The target is the molybdopterin synthase sulfur carrier subunit from unclassified Candidatus Bathyarchaeota.

Target sequence: MVTMKITVRVFGDISAIIGRRHEVELAEGATITTIVAKIGQKTGQRQGYLGEFHVGGKDLAILVNGKSIDMMDGTQTKLKDGDEVVVMQPTAGG

Starting binder: SKEEEEFRKEFKMLKSLAKKLARKILKIIKNGEKFSDDIVEELKDFIDLAQMLINNAEEDGLEEFEKKFKRLKKRAKELLSIVEEEKQ

In silico complex, binder last:
């Protein structure tokens, strides 16, 4: 089975909750949705917690190798071995 | 354009992150606390992010945003220098 190693760096207030850096192993074909779910699970958060920060619940900016996923396939953007994912949370209102 | 809108959002986020880092550093100084390796790593991570955005703005030919990201990177490097000097 082929796996990929993805580095994730997290910026903003959410980093205090889920951690600033993660190295994640994923099966080939994994997407941004996959890695968001995996990080939430790894950090001891309730299943789906980080998923609530995705497009449907909270505003996040997500970059793959410095490029926004909004310029790609959004949360369905496929990852490759060695990709670097950046997750940025905007400042919460107030 | 869609590229400009995306860079505009990224600049707002990066600027907000920079402000929070600066306030965090000032609070550490005000409280008389020692700078940890964590704040150094946080600054280095911010600088790396700014560089990624500089490169992408340059690639897309958006000189206005390239300059804006460079300014934020420069400020972060100045903060890092202060933090590293204080740790010695």
């Amino acid at each position: 089975m082929v796996t990929m190693k993805i580095t994730v760096r997290v910026f903003g207030d959410i980093s205090a909750i889920i951690g600033r850096r993660h190295e994640v192993e994923l099966a080939e074909g994994a997407t941004i949705t996959t890695i968001v779910a995996k990080i939430g699970q790894k950090t001891g958060q309730r299943q789906g917690y980080l998923g609530e920060f995705h497009v449907g619940g909270k505003d996040l900016a997500i970059l793959v190798n410095g490029k926004s996923i909004d310029m790609m396939d959004g949360t369905q953007t496929k990852l490759k071995d060695g990709d670097e994912v950046v997750v940025m949370q905007p400042t919460a209102g107030g | 354009s869609k590229e400009e809108e995306e860079f505009r959002k990224e600049f707002k986020m990066l600027k907000s992150l920079a402000k929070k880092l600066a306030r965090k550093i000032l609070k550490i100084i005000k409280n008389g606390e020692k700078f940890s390796d964590d704040i150094v790593e946080e600054l280095k991570d911010f600088i790396d992010l700014a560089q990624m955005l500089i490169n992408n703005a340059e690639e897309d030919g958006l000189e206005e945003f390239e300059k804006k990201f460079k300014r934020l990177k420069k400020r972060a490097k100045e903060l890092l220098s202060i933090v590293e000097e204080e740790k010695q």

All structures and outcomes here are computed predictions, not measurements of binding.

## Step 1: E6D

Binder E6, in helix 1, hydrogen-bonds to target S68 and touches M71, close to the like-charged D70. How does E6D compare with the reference, the best design so far?

Result: E6D is predicted to destabilize the complex and is dropped. Aspartate, probably too short here, loses the hydrogen bond while keeping the unfavorable charge near D70.

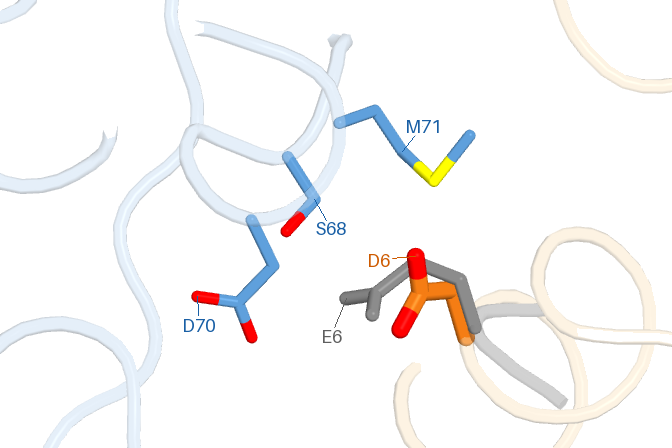
E6D beside target S68, D70 and M71, with the old side chain gray, the new one orange and target residues blue. Dashes in these pictures mark polar contacts in a single prediction; a bond that most other predictions lack is treated as absent in the text.

## Step 2: D48H

In helix 2, binder D48 forms a salt bridge with target R9. What does D48H do?

Result: It is predicted to stabilize the complex and enters the reference. H48 lies against target R9 and E84 and hydrogen-bonds to E84, although binder K9 loses its salt bridge to target D70. Histidine probably suits these oppositely charged neighbors better than an acid, which attracts one but repels the other.

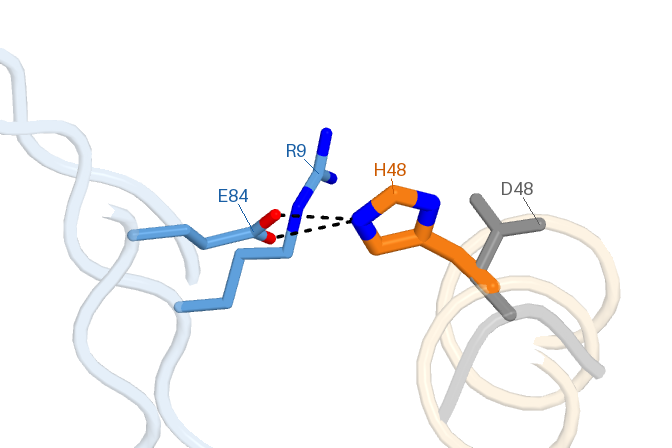
D48H with target R9 and E84.

## Step 3: D45E/F46L

Binder D45 forms salt bridges with target R9, R20 and R21 and touches F11, which binder F46 only grazes. How does D45E/F46L fare?

Result: The pair is predicted to destabilize the complex, so the reference stands. E45 keeps R9 and F11 but loses R20 and R21, while L46 remains peripheral. Nearby, binder E42 gains a salt bridge to R20 and binder E41 loses one to R21. Glutamate may fit the arginine cluster poorly, though F46L could contribute too.

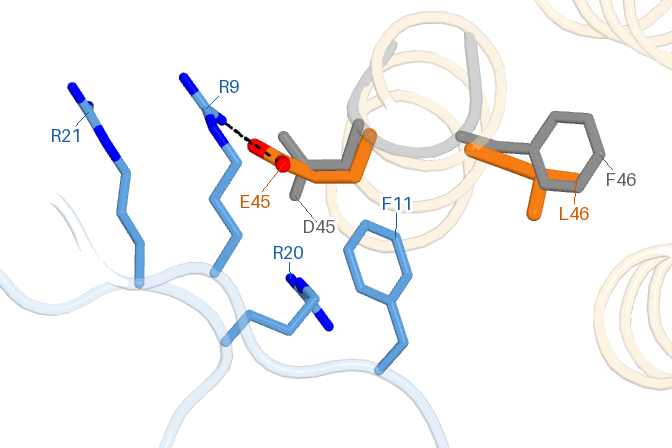
D45E/F46L with target R9, F11, R20 and R21.

## Step 4: L17Y/N56Q

Binder L17, in helix 1, rests on target F11, and N56, in helix 2, hydrogen-bonds to the target backbone at N65 and G66. What follows from L17Y/N56Q?

Result: Together they are predicted to stabilize the complex, and both are carried forward. Y17 touches target F11 and G12 and hydrogen-bonds to the Q89 backbone. Q56 gives up its hydrogen bonds and lies along G66 and K67. Tyrosine's broad ring and hydroxyl offer a plausible explanation, but neither mutation is tested alone.

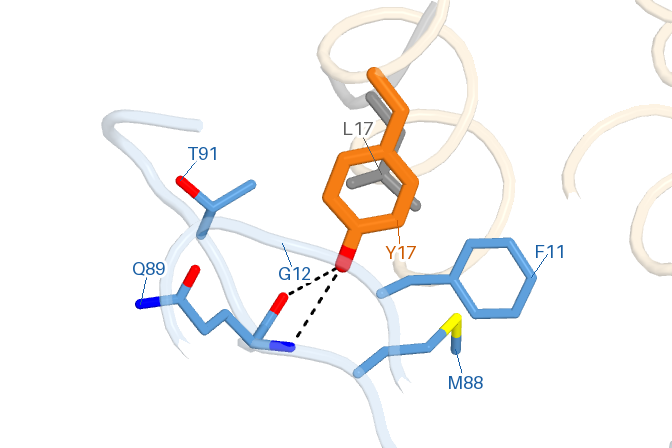
L17Y with target F11, G12, M88, Q89 and T91.

## Step 5: M52N

Binder M52, in helix 2, nestles against target N65, G66, E84 and V86. What is the effect of M52N?

Result: A large destabilization is predicted, and M52 stays. N52 hydrogen-bonds to E84 but loses the packing, and binder Y17 loses its bond to target Q89. A short polar side chain apparently cannot replace the surface that methionine covers.

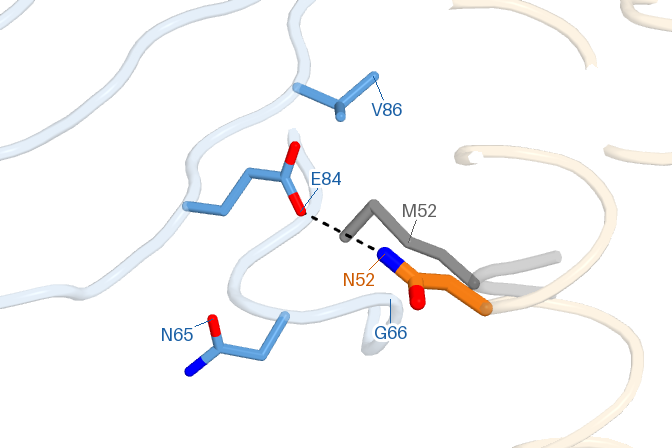
M52N with target N65, G66, E84 and V86.

## Step 6: Y17H/Q56E

Binder Y17 contacts target F11, G12 and the Q89 backbone, while Q56 meets target G66 and K67. Where does Y17H/Q56E lead?

Result: This variant is predicted to destabilize the complex and is set aside. H17 retains only F11, E56 retains only G66, and binder M52 loses touch with target V86. Histidine probably lacks tyrosine's reach, and the new acid forms no salt bridge with K67. Either change could account for the loss.

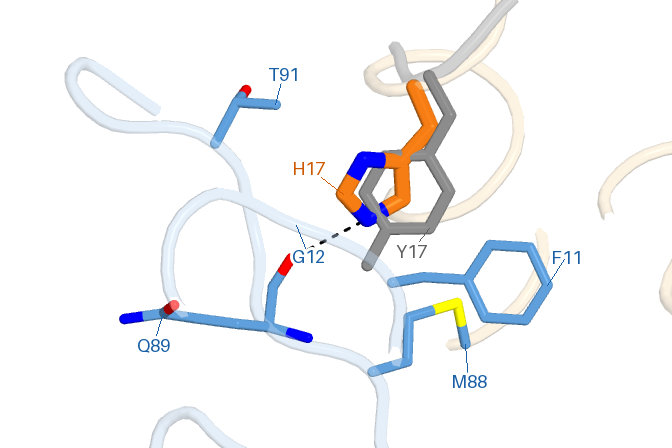
Y17H with target F11, G12, M88, Q89 and T91.

## Step 7: E3M/E41D

Early in helix 1, binder E3 touches target M71; in helix 2, E41 forms a salt bridge with target R21. What comes of E3M/E41D?

Result: The combination is predicted to stabilize the complex and becomes the reference. M3 still meets M71, D41 loses the salt bridge and just brushes target R20, and binder K2 gains contact with target D70, including a backbone hydrogen bond. Methionine may be a better nonpolar partner for M71, but the two mutations cannot be separated.

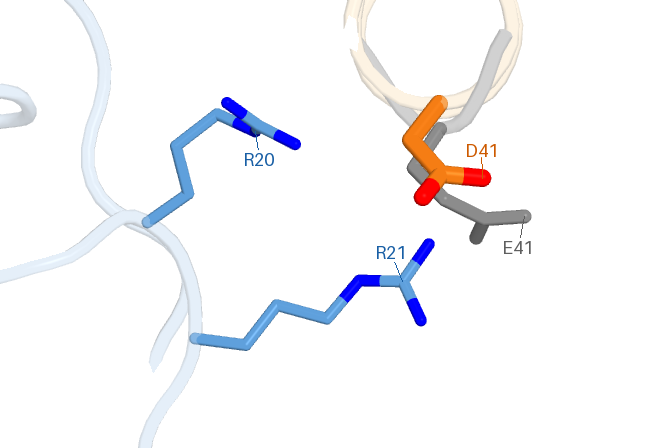
E41D with target R20 and R21.

## Step 8: K9R

Binder K9, in helix 1, now makes only glancing contact with target D70. Does K9R change anything?

Result: Predicted stability is about the same, so K9 remains. The arginine forms a salt bridge with target D70, touches A61 and hydrogen-bonds to the L60 backbone, while binder E10 loses contact with target L63. That loss may offset the gains, but the contacts give no clear explanation.

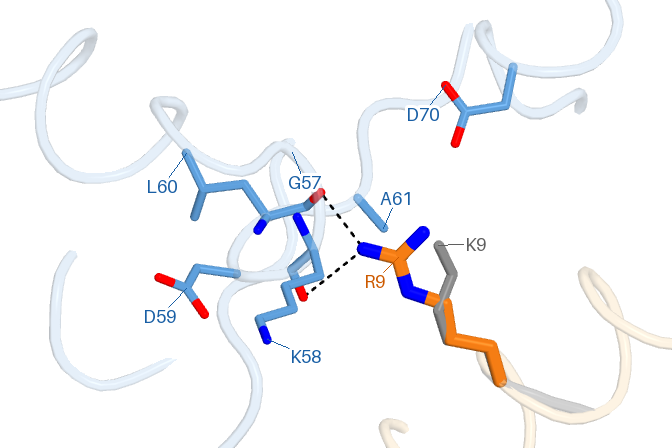
K9R with target L60, A61 and D70.

## Step 9: E10P/Y17K

Binder E10 leans on target L63. Y17 spans target F11, G12, M88 and T91 and bonds to the Q89 backbone. How does the complex respond to E10P/Y17K?

Result: The pair is predicted to destabilize it greatly and is discarded. P10 touches target M88, K17 finds no lasting partner, and binder K2 loses target D70 and M71. Proline may distort helix 1, and lysine probably covers the F11 patch poorly; their shares are unknown.

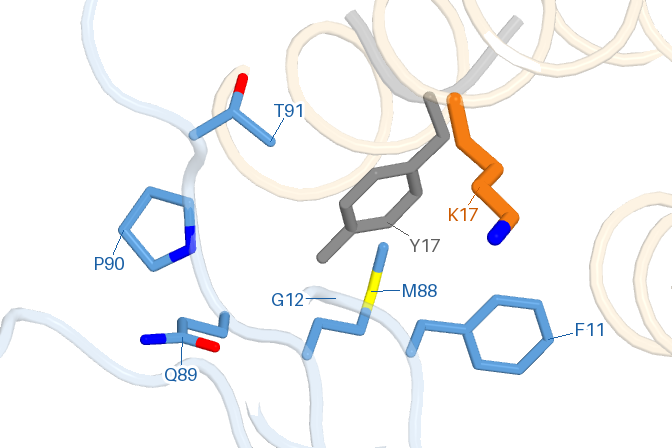
Y17K with target F11, G12, M88, Q89 and T91.

## Step 10: S16G

Binder S16, in helix 1, touches and hydrogen-bonds to target T91. What happens with S16G?

Result: The predicted stability is essentially unchanged, and the reference keeps serine. G16 hardly reaches T91, while binder Y17 gains packing against target Q89. The serine hydrogen bond seems dispensable, or the new contact makes up for it.

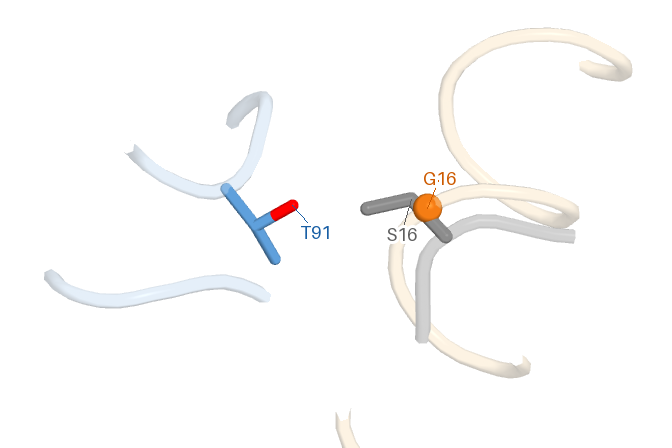
S16G with target T91.

## Step 11: K9R/K27S

Binder K9 skims target D70, and K27, later in helix 1, has no regular target contact. What does K9R/K27S bring?

Result: No clear change in stability is predicted, and neither mutation is kept. The arginine again reaches target A61 and forms a salt bridge with D70, while S27 stays out of the interface. Taken with step 8, this suggests that neither mutation matters much.

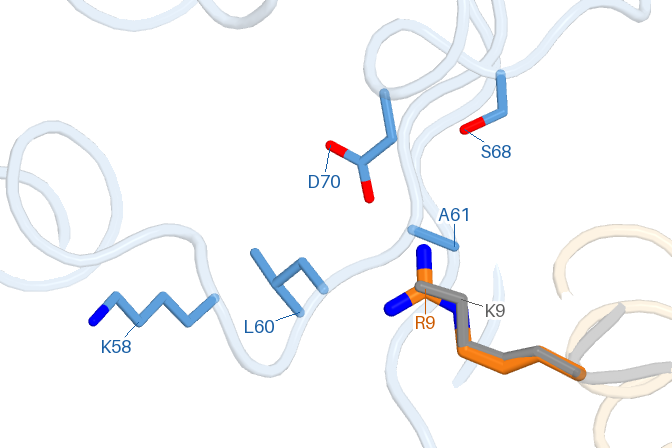
K9R with target A61, S68 and D70.

## Step 12: D45L

Binder D45 sits against target F11, paired with R9, R20 and R21. How does the nonpolar substitution D45L perform?

Result: D45L is predicted to destabilize the complex severely and is rejected. The variant has no reliably modelled binding position, so its contacts cannot be read. Leucine presumably leaves the target's arginine cluster without its central countercharge.

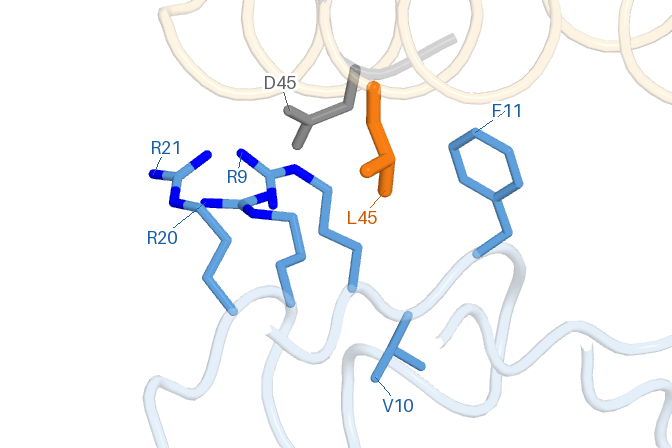
D45L with target R9, F11, R20 and R21.

## Step 13: K2V/D41E

Binder K2 touches target D70 and M71 and hydrogen-bonds to the D70 backbone, while D41 grazes target R20. What is the outcome of K2V/D41E?

Result: The mutations are predicted to destabilize the complex, leaving the reference as it is. V2 keeps only M71, and E41 restores the salt bridge to target R21. Losing lysine's reach to D70 may be the cost, but glutamate at 41 is also on the less favored side in step 7, so it could contribute.

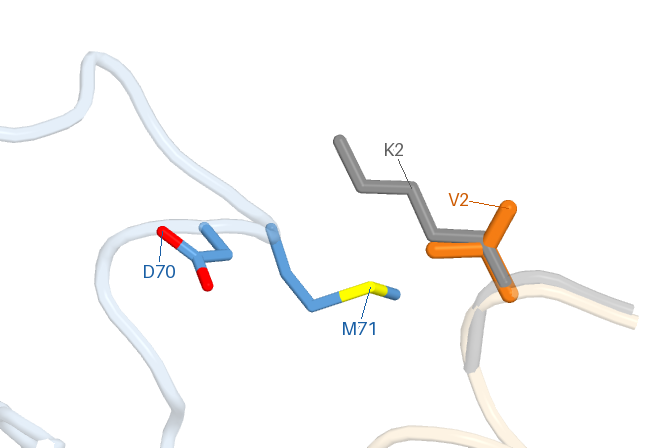
K2V with target D70 and M71.

## Step 14: E42A

Binder E42, in helix 2, lies against target R20. Does E42A make a difference?

Result: The complex is predicted to be about as stable as before, and E42 is retained. Alanine makes only faint contact with R20. Binder D38 and D45 already pair with that arginine, which may explain why this acid is expendable.

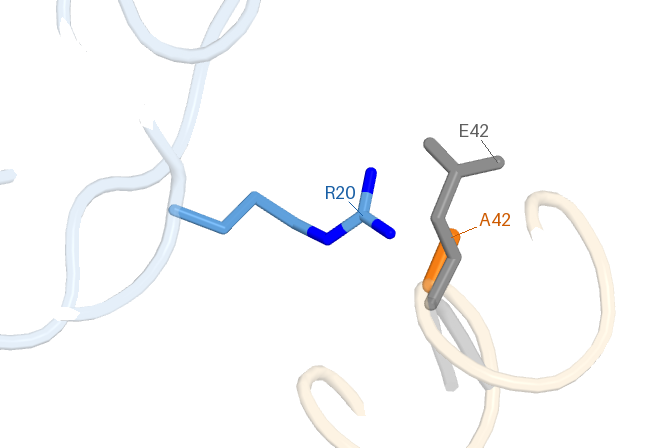
E42A with target R20.

## Step 15: E6D/S16N

Binder E6 hydrogen-bonds to target S68 and touches M71, and S16 hydrogen-bonds to target T91. How does E6D/S16N compare?

Result: It is predicted to destabilize the complex strongly and is not adopted. D6 still touches S68 and stays near target D70, but loses its hydrogen bond and M71. N16 only brushes target T91 and G93, and binder K2 and Y17 lose their bonds to the target backbone. E6D is unfavorable alone in step 1; the bulkier asparagine may add to the loss, though that comparison involves an earlier reference.

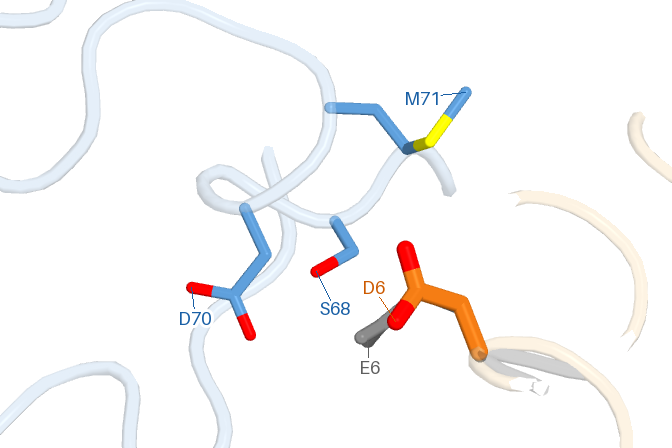
E6D with target S68, D70 and M71.

## Step 16: D45N

Binder D45 engages target R9, R20, R21 and F11. What about D45N, which keeps the size but removes the charge?

Result: The prediction is a large destabilization, so D45 stays. As with leucine, no dependable binding position emerges. Since asparagine closely matches aspartate in shape, the negative charge appears to be what matters.

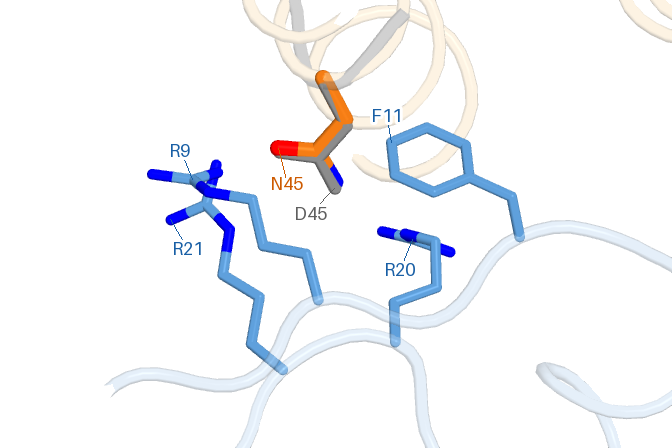
D45N laid onto the earlier design's pose, with target R9, F11, R20 and R21.

## What the target wants

The best design overall comes from step 7 and carries E3M/L17Y/E41D/D48H/N56Q. It is predicted to form a far more stable complex than the starting binder, with a confidently modelled interface.

Final binder: SKMEEEFRKEFKMLKSYAKKLARKILKIIKNGEKFSDDIVDELKDFIHLAQMLINQAEEDGLEEFEKKFKRLKKRAKELLSIVEEEKQ

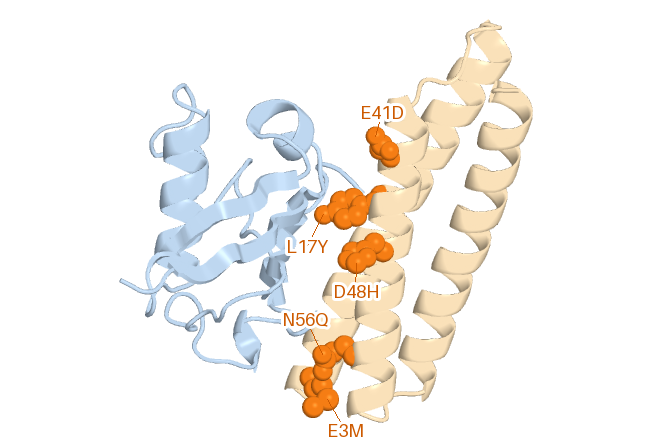
The final complex, with the target pale blue, the binder pale orange and side chains that differ from the start as orange spheres.

On helix 2, the predictions favor aspartate at binder position 45, facing target R9, R20 and R21. They also favor histidine at 48, between target R9 and E84, and methionine at 52, covering G66 and V86. Binder M13 and L49 supply nonpolar contacts around target M88 in the model, though neither is varied.

On helix 1, they favor glutamate at 6, long enough to bond to target S68. Tyrosine at 17, spanning target F11 and the Q89 backbone, is also preferred, as are K2, M3, D41 and Q56, but these are judged only in paired mutations. Arginine at 9, glycine at 16, serine at 27 and alanine at 42 make little predicted difference.

The predictions argue against removing the charge at 45, shortening the side chain at 6, or putting a small polar residue at 52. Proline within helix 1 and histidine or lysine at 17 are suspect on less direct evidence.